# Mutations in a minibinder against a MarR family transcriptional regulator

The target was a MarR family transcriptional regulator from Cellvibrionaceae, possibly a single domain of the full protein. Its binding site was a mostly helical surface, with a nonpolar center bordered by acidic and amide side chains.

Target sequence: MPSQPPPAGFPTLVANIHRFFSATLFRNLRADGISLTPSQWRVIAHLNHGNGPTQSELAERLLMEKAPLGTLLDKLEQNGLVERRADERDRRVRRVYMTPAAAPLLPIIEQQALQLRQQCVDGLTPGEVETLTNLLDRVQNNLLGIRQQLSAPASDSSD

Starting minibinder, 72 residues: MTEKELYEKIKGMDAQDAMRFLISEVQKENAQGKDARKALDAALEAQGDKKAADAYRQAFDQFLRIVNRRKR

This is the structural model for those sequences.
């Protein structure tokens, strides 16, 4: 058996869990003929929760720079999963929408992720899974609060 | 669940939620894929959006291929 590394702190564990989960899910999806990348999935999932954001609003939701998001959206649009439309009130503003081809993929990917999630927690009780989820949510909320303080020490309605 | 029972459960849902329900029932083995596919088809016909309907039919058929491949 390989020697155990020093205990990882929770940020490293969370990063590894995300990386391994994502890699496994999207490898399984590719084997099943669904060729989405993790980044493409993140975009589509966010659009499903709030269709029609501007590219700037979407970049903010994804914590992503505008240029990389633009490249990702170009790819998604080329693949017929996303479309950009001019805003009705300001045609210089473009809004991002899921296409009819994208919407049916969400239930499939969600179900595959659910199956993998159930496998990942094999051997944990439902109470243990609930506790894990609640603790991670509390940590996330602390980080969001810290981030908001760093970005808003002077309320910024200009510039 | 039979095709008719499945349809009664989904007929008031939008297509994406209907698909979620049907996928879940097939995955749990509470419904056969053929019955779920027919129920989906009936619900999509009632909604009248042909492009969306075709996309959902294609995706559900892909889902059924995934389920059948893994049973082998």
């Amino acid at each position: 058996m390989p020697s155990q590394p020093p205990p990882a702190g929770f940020p490293t564990l969370v990063a590894n869990i995300h990386r391994f989960f994502s890699a496994t899910l999207f490898r399984n999806l590719r084997a099943d003929g669904i060729s989405l990348t993790p980044s493409q999935w993140r975009v589509i999932a966010h659009l499903n929760h709030g269709n029609g954001p501007t590219q700037s609003e979407l970049a903010e939701r994804l914590l992503m720079e505008k240029a990389p998001l633009g490249t990702l959206l170009d790819k998604l649009e080329q693949n017929g999963l996303v479309e950009r439309r001019a805003d009705e009130r300001d045609r210089r503003v473009r809004r991002v929408y899921m296409t009819p081809a994208a919407a049916p993929l969400l239930p499939i990917i969600e179900q595959q992720a659910l199956q993998l999630r159930q496998q990942c927690v094999d051997g944990l009780t439902p109470g243990e899974v609930e506790t894990l989820t609640n603790l991670l949510d509390r940590v996330q909320n602390n980080l969001l609060g810290i981030r908001q303080q760093l970005s808003a020490p002077a309320s910024d309605s200009s510039d | 669940m039979t095709e008719k029972e499945l349809y009664e459960k989904i007929k008031g849902m939008d297509a994406q939620d209907a698909m979620r329900f049907l996928i879940s029932e097939v995955q749990k083995e509470n419904a056969q894929g053929k019955d779920a596919r027919k129920a989906l088809d009936a619900a999509l016909e009632a909604q009248g959006d042909k492009k969306a309907a075709d996309a959902y039919r294609q995706a559900f058929d892909q889902f059924l291929r995934i389920v059948n491949r893994r049973k082998r």

The binder met the site with helices 2 and 4. Its M19, I23, Y56, A59 and F63 together covered the central patch of target A103, P104, P107 and I108. Around this patch, binder Q16 hydrogen-bonded to target N48 and the A103 backbone, binder R20 paired with target E110, and binder R69 and R70 paired with target D32.

Each variant was made from the best design so far and compared with it. All structures and effects were computational predictions, and none was confirmed by experiment.

## R20M + R70W

R20M + R70W was expected to reduce affinity greatly, and the starting design was retained. Binder R20, on helix 2, had rested on target P107 and formed a salt bridge with E110. Binder R70, on helix 4, had paired with target D32 and hydrogen-bonded to Q112. The variant could not be placed reliably on the target. Losing two positive charges opposite acidic residues was a plausible cause, although their contributions could not be separated.

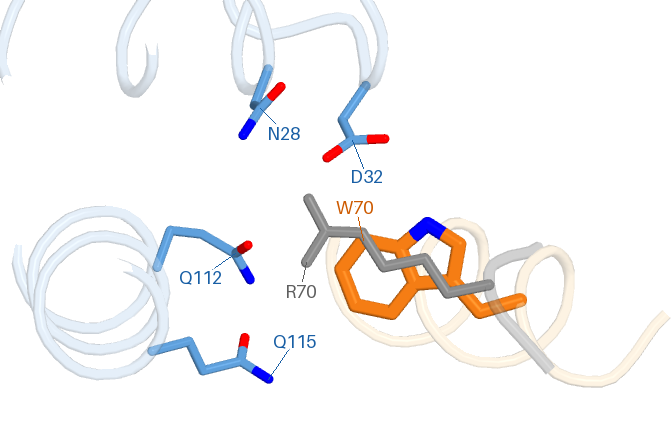
R70W near target N28, D32, Q112 and Q115, with the variant overlaid on the earlier pose (old side chain gray, new one orange, target residues blue). Throughout, dashed lines are the polar contacts of just the one model drawn; some don't hold up in repeat predictions, and the text doesn't count them.

## I23L + I66V + R69I

Computed binding went down sharply with I23L + I66V + R69I. In the starting design, binder I23 lay against target P107, I108 and Q111, while binder I66 touched target D32 and binder R69 formed a salt bridge with it. No dependable binding geometry emerged for the variant. Two of the mutations only altered the branching or length of a nonpolar side chain, whereas R69I removed a charge, so both fit and electrostatics may have suffered.

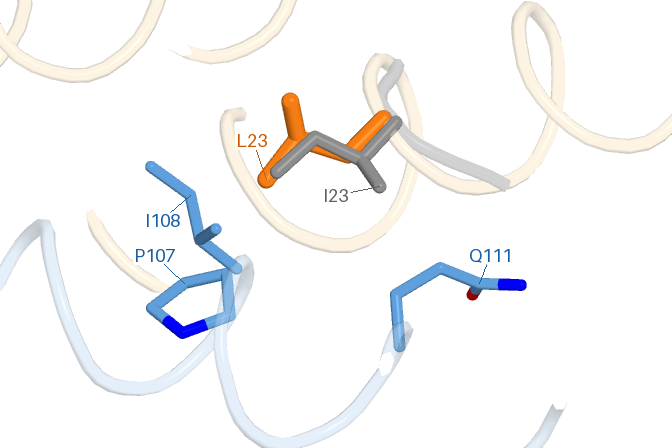
I23L beside target P107, I108 and Q111, with the variant superposed on the earlier pose.

## A52Y + Y56H

The helix 4 pair A52Y + Y56H was predicted to be harmful. Binder Y52 reached target P100, which alanine had only grazed. However, binder H56 kept only target P104, where tyrosine had covered both A103 and P104, and binder M19 lost its contact with target I108. The gain at the edge apparently did not compensate for thinner coverage of the nonpolar center.

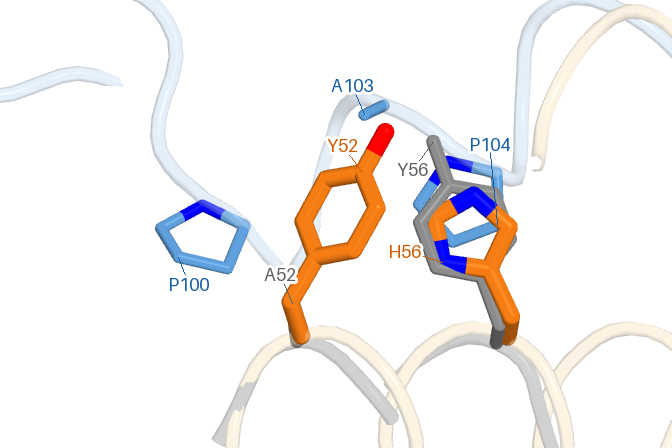
Y56H and A52Y with target P100, A103 and P104.

## Q27D + K51E

Q27D + K51E was expected to enhance affinity, and this variant became the best design so far. On helix 2, binder Q27 had simply leaned against target Q111 and Q115, whereas D27 hydrogen-bonded to both. A carboxylate is a good acceptor for the amide hydrogens of glutamine. On helix 4, binder K51 had made no consistent contact, but E51 settled against target P100. Either mutation could have supplied the benefit, and both were carried forward.

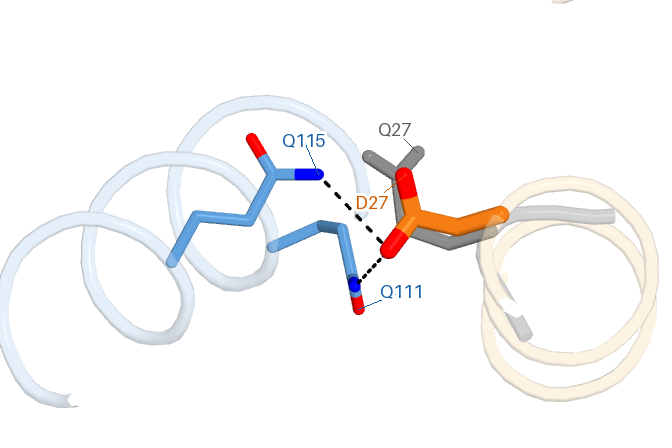
Q27D opposite target Q111 and Q115.

## M19F + A52L + Y56M

With M19F + A52L + Y56M, computed binding fell steeply. Binder F19, on helix 2, touched target P104, P107 and I108, as methionine had, and binder L52 made fuller contact with target P100. Binder M56 retained target P104 but gave up A103. These modest differences did not explain the size of the drop. A rigid ring at 19 or the loss of one at 56 may have worsened the fit.

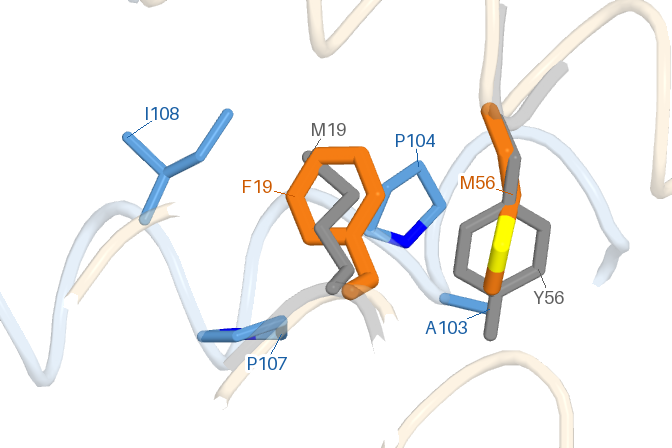
M19F and Y56M with target A103, P104, P107 and I108.

## M19I + A55V

M19I + A55V was predicted to be very harmful, and the variant's position on the target was uncertain. Binder M19 had spanned target P104, P107 and I108, while binder A55, on helix 4, had sat just within reach of target P100, A101 and P104. Both new residues branch next to the backbone, which suits a helix less well and could have hindered close approach to the prolines.

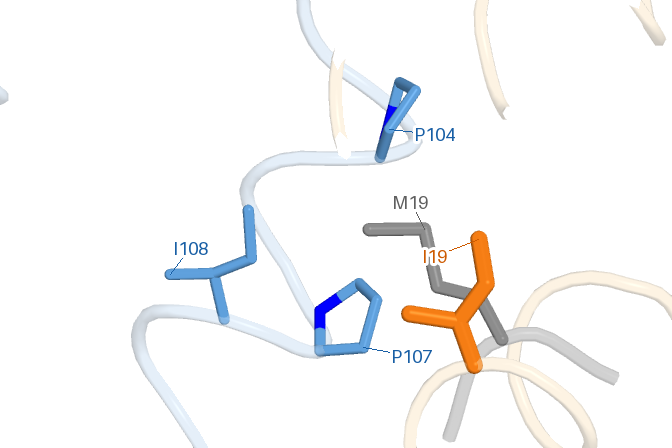
M19I facing target P104, P107 and I108.

## M19I + Q62N

A large reduction in affinity was expected for M19I + Q62N, which yielded no trustworthy model of the complex. Binder Q62, on helix 4, had hydrogen-bonded to the backbone of target G33, and asparagine offers the same amide with less reach. Because this variant and the previous one shared M19I, suspicion fell on the loss of the flexible methionine over the central patch, although that mutation was not tested alone.

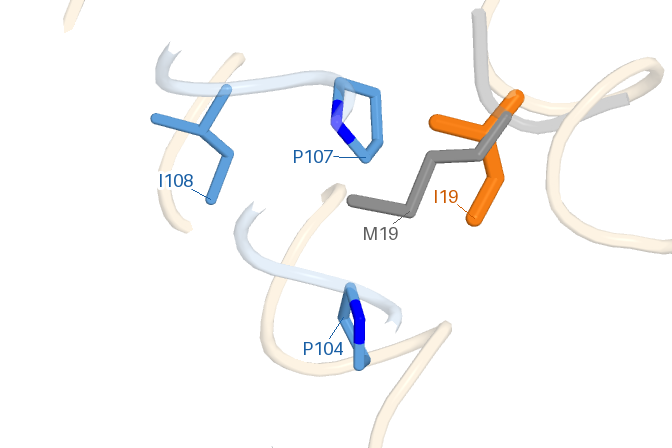
M19I shown with target P104, P107 and I108.

## R20S + A59G

R20S + A59G lowered computed binding substantially. Binder S20 lost the salt bridge to target E110 and only brushed P107. On helix 4, binder A59 had sat against target P104, whereas G59 made marginal contact with P104 and I108. Elsewhere, binder Q16 lost its hold on target P107 and the A103 backbone, and binder Q62 lost its bond to target G33. Trimming the two side chains thus appeared to loosen much of the interface.

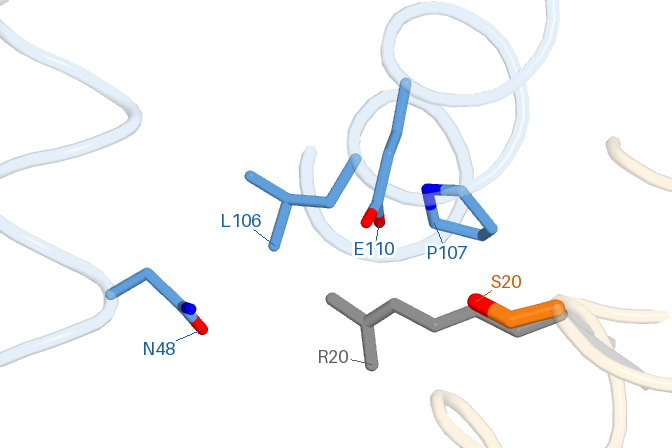
R20S among target N48, L106, P107 and E110.

## I23M + Q62M

The prediction for I23M + Q62M was a severe loss of affinity. Binder M23 still met target P107, I108 and Q111, and binder M62 exchanged the hydrogen bond to target G33 for nonpolar contact with the loop residue I34. The binder as a whole moved, however, separating its D27 from target Q111 and Q115 and its E51 from target P100. That displacement probably mattered, but it could not be assigned to either methionine.

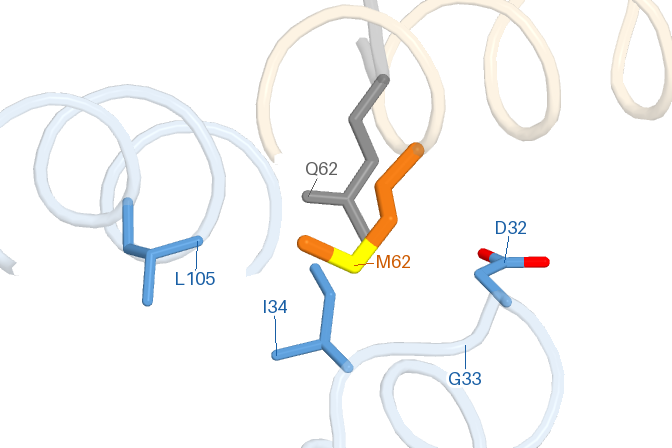
Q62M near target D32, G33, I34 and L105.

## R20E + Y56M + F63V

R20E + Y56M + F63V was predicted to be highly harmful and left the binding mode unresolved. R20E put a negative charge where the binder had paired with target E110, which would be expected to cause repulsion. The other mutations removed two aromatic rings from helix 4, that of Y56 over target A103 and P104 and that of F63 against target I108. Any of the three could have contributed.

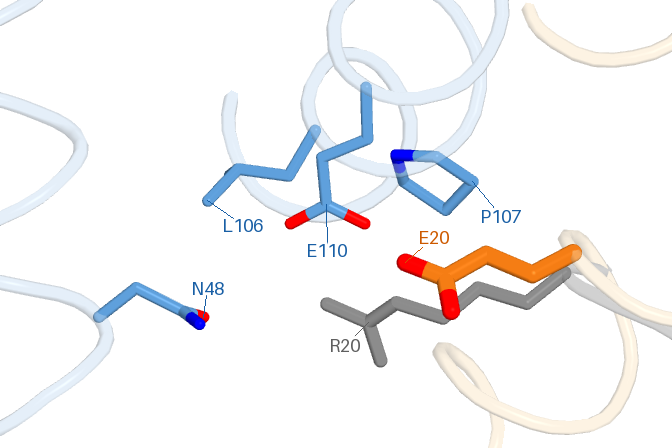
R20E with target N48, L106, P107 and E110, the variant being overlaid on the earlier pose.

## I23V + D27L + I66L

Computed binding went down with I23V + D27L + I66L, and the binder adopted a different position. Its V23 now lay on target P104 and P107, and its L66 on target I34 instead of D32. Binder L27 traded the carboxylate's hydrogen bonds for packing against target P107, I108 and Q111, with a bond from its own backbone to Q111.

Binder M19 gained target A103, and binder R20 gained target N48 and L106, but binder Q16 lost target N48, A103 and P107. Leucine at 27 may have drawn helix 2 toward the nonpolar patch at the expense of the original arrangement.

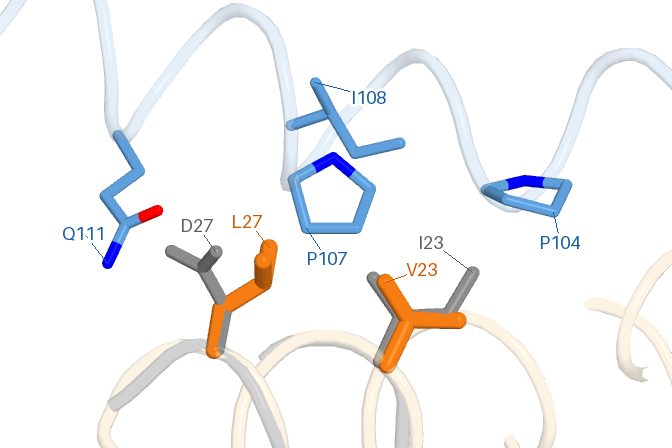
I23V and D27L with target P104, P107, I108 and Q111, the old binder being overlaid on the new pose.

## Q62Y + R69H

Q62Y + R69H was expected to weaken binding considerably, and no reliable contacts could be read from the variant. Binder Q62 and R69 had held adjacent target residues, the G33 backbone and the D32 carboxylate. Tyrosine may have been too bulky for this corner, while histidine, shorter than arginine and mostly neutral, is a poor substitute in a salt bridge.

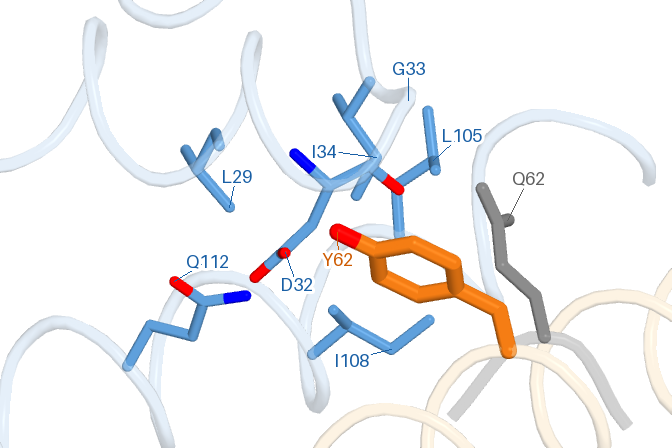
Q62Y amid target L29, D32, G33, I34, L105, I108 and Q112.

## D27E + A59I

Predicted affinity dropped markedly for D27E + A59I, which had no well-defined placement. Glutamate preserved the charge at binder position 27 but lengthened the side chain that had bonded to target Q111 and Q115. Isoleucine added branched bulk where the methyl group of binder A59 already touched target P104. Crowding, misaligned hydrogen bonds or both could account for the result.

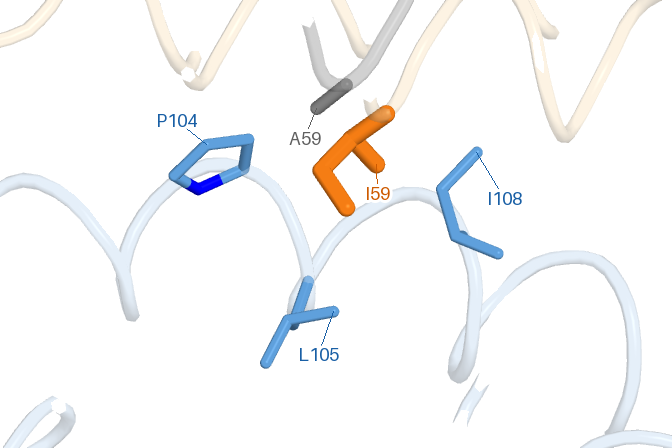
A59I next to target P104, L105 and I108.

## E51I + Q62R

E51I + Q62R brought a large decrease in computed binding, and the binder's orientation became uncertain. Its E51 had rested on target P100, and its Q62 had bonded to the target G33 backbone. Arginine at 62 might have paired with target D32, but it also brought a long, charged side chain near the nonpolar I34. Without dependable new contacts, the cause remained open.

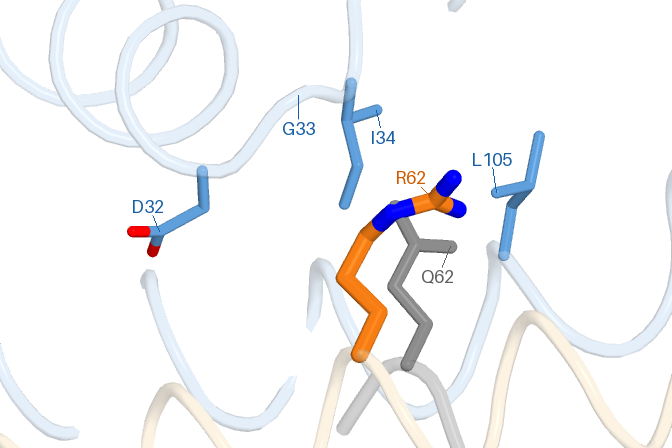
Q62R alongside target D32, G33, I34 and L105.

## A55L + F63Y

A55L + F63Y was predicted to do considerable harm. Binder L55 pressed on target P100 and A101, which alanine had scarcely reached, but binder E51 lost its own contact with P100. Binder Y63 made no lasting contact, whereas F63 had lain against target I108. Burying a hydroxyl group without a partner is costly, which may explain why tyrosine did not hold that position.

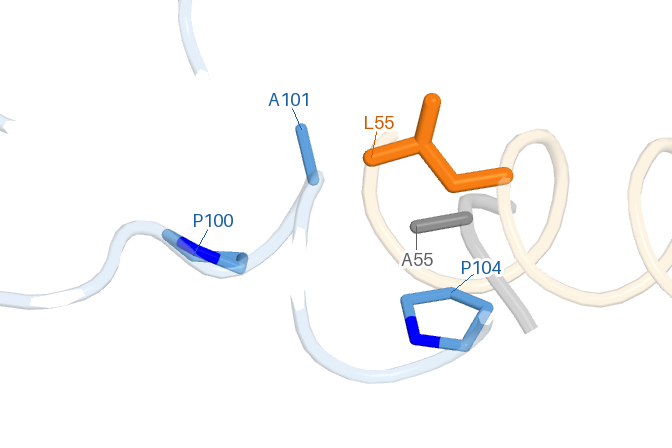
A55L with target P100, A101 and P104.

## K38R + A52V + Q62L

Computed binding went up with K38R + A52V + Q62L, and all three mutations joined Q27D + K51E in the best design so far. Binder L62 gave up the hydrogen bond to target G33 and packed against I34, a natural match between aliphatic side chains. Binder position 38, on helix 3, had no regular target contact before or after, and V52 only skimmed target P100, as alanine had. The contacts pointed to Q62L as the likeliest contributor, but no variant isolated it.

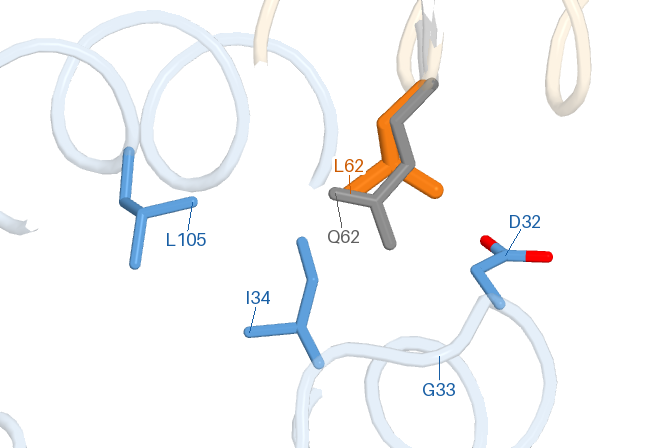
Q62L near target D32, G33, I34 and L105.

## E51H + A55W + Y56K

E51H + A55W + Y56K was expected to reduce affinity drastically, and no credible docked arrangement was obtained. In the best design so far, binder E51 and A55 both touched target P100, and binder Y56 covered target A103 and P104. Tryptophan may not have fitted the space occupied by alanine, and lysine replaced a broad ring with a charged chain over a nonpolar surface.

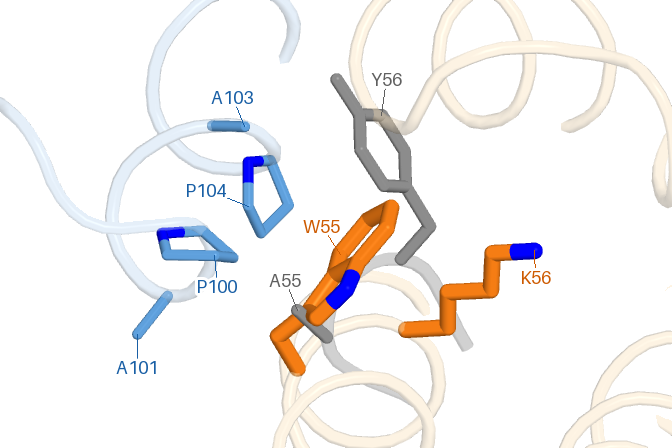
A55W and Y56K with target P100, A101, A103 and P104.

## I23V + D27P + L62E

I23V + D27P + L62E sent computed binding far down. Binder V23 kept target P107 and Q111 but no longer reached I108. Binder P27 lost the hydrogen bonds to target Q111 and Q115, and proline may also have strained helix 2. Binder E62 left target I34 and lay just at the edge of the like-charged D32. Contacts from binder M19 to target P104 and from binder R70 to target Q115 also disappeared, suggesting a broadly poorer fit.

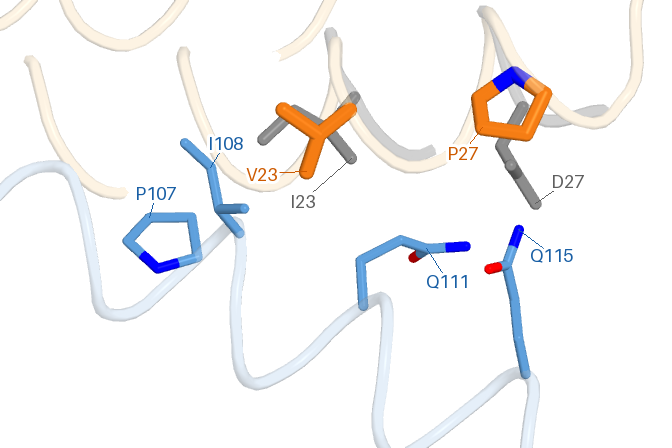
I23V and D27P with target P107, I108, Q111 and Q115.

## Q27D + K38R + K51E + A52V + Q62L

The best design overall carried Q27D + K38R + K51E + A52V + Q62L. It was predicted to bind far better than the starting design, and its interface was modelled with confidence.

Final sequence: MTEKELYEKIKGMDAQDAMRFLISEVDKENAQGKDARRALDAALEAQGDKEVADAYRQAFDLFLRIVNRRKR

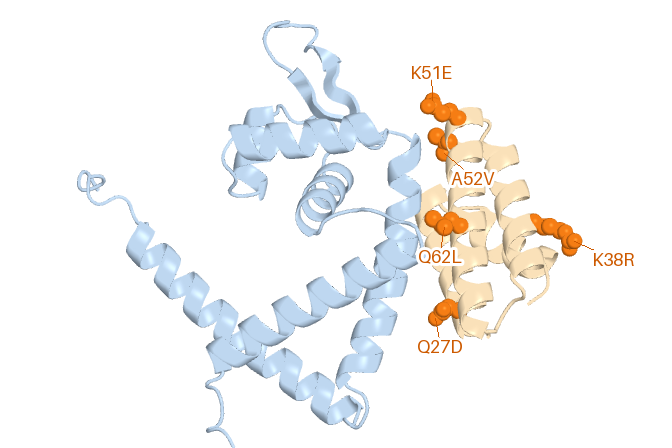
The final complex, with the target pale blue, the binder pale orange and side chains that differ from the start as orange spheres.

## What the predictions favored

The predictions favored close nonpolar coverage of target A103, P104, P107 and I108. The binder supplied it with a flexible M19, a branched I23, aromatic Y56 and F63, and a small A59. Binder L62 extended this coverage to target I34, while binder E51 and A55 rested on target P100.

At the rim, the preferred side chains complemented the target's polar groups. Binder D27 bonded to target Q111 and Q115, and binder Q16 to target N48 and the A103 backbone. Binder R20 and R69 formed salt bridges with target E110 and D32, respectively, and binder R70 ended up bonded to target Q112 and Q115.

Because mutations were always tested in combination, the features to avoid were inferences. Predicted affinity was lower in variants that removed the binder's interface arginines, reshaped its residues at 19, 23, 56 or 63, enlarged A55, or replaced D27 or A59. The same held for variants with a charged or aromatic residue at 62. Extra contact around target P100 was not favored when it came with a poorer fit over the nonpolar center.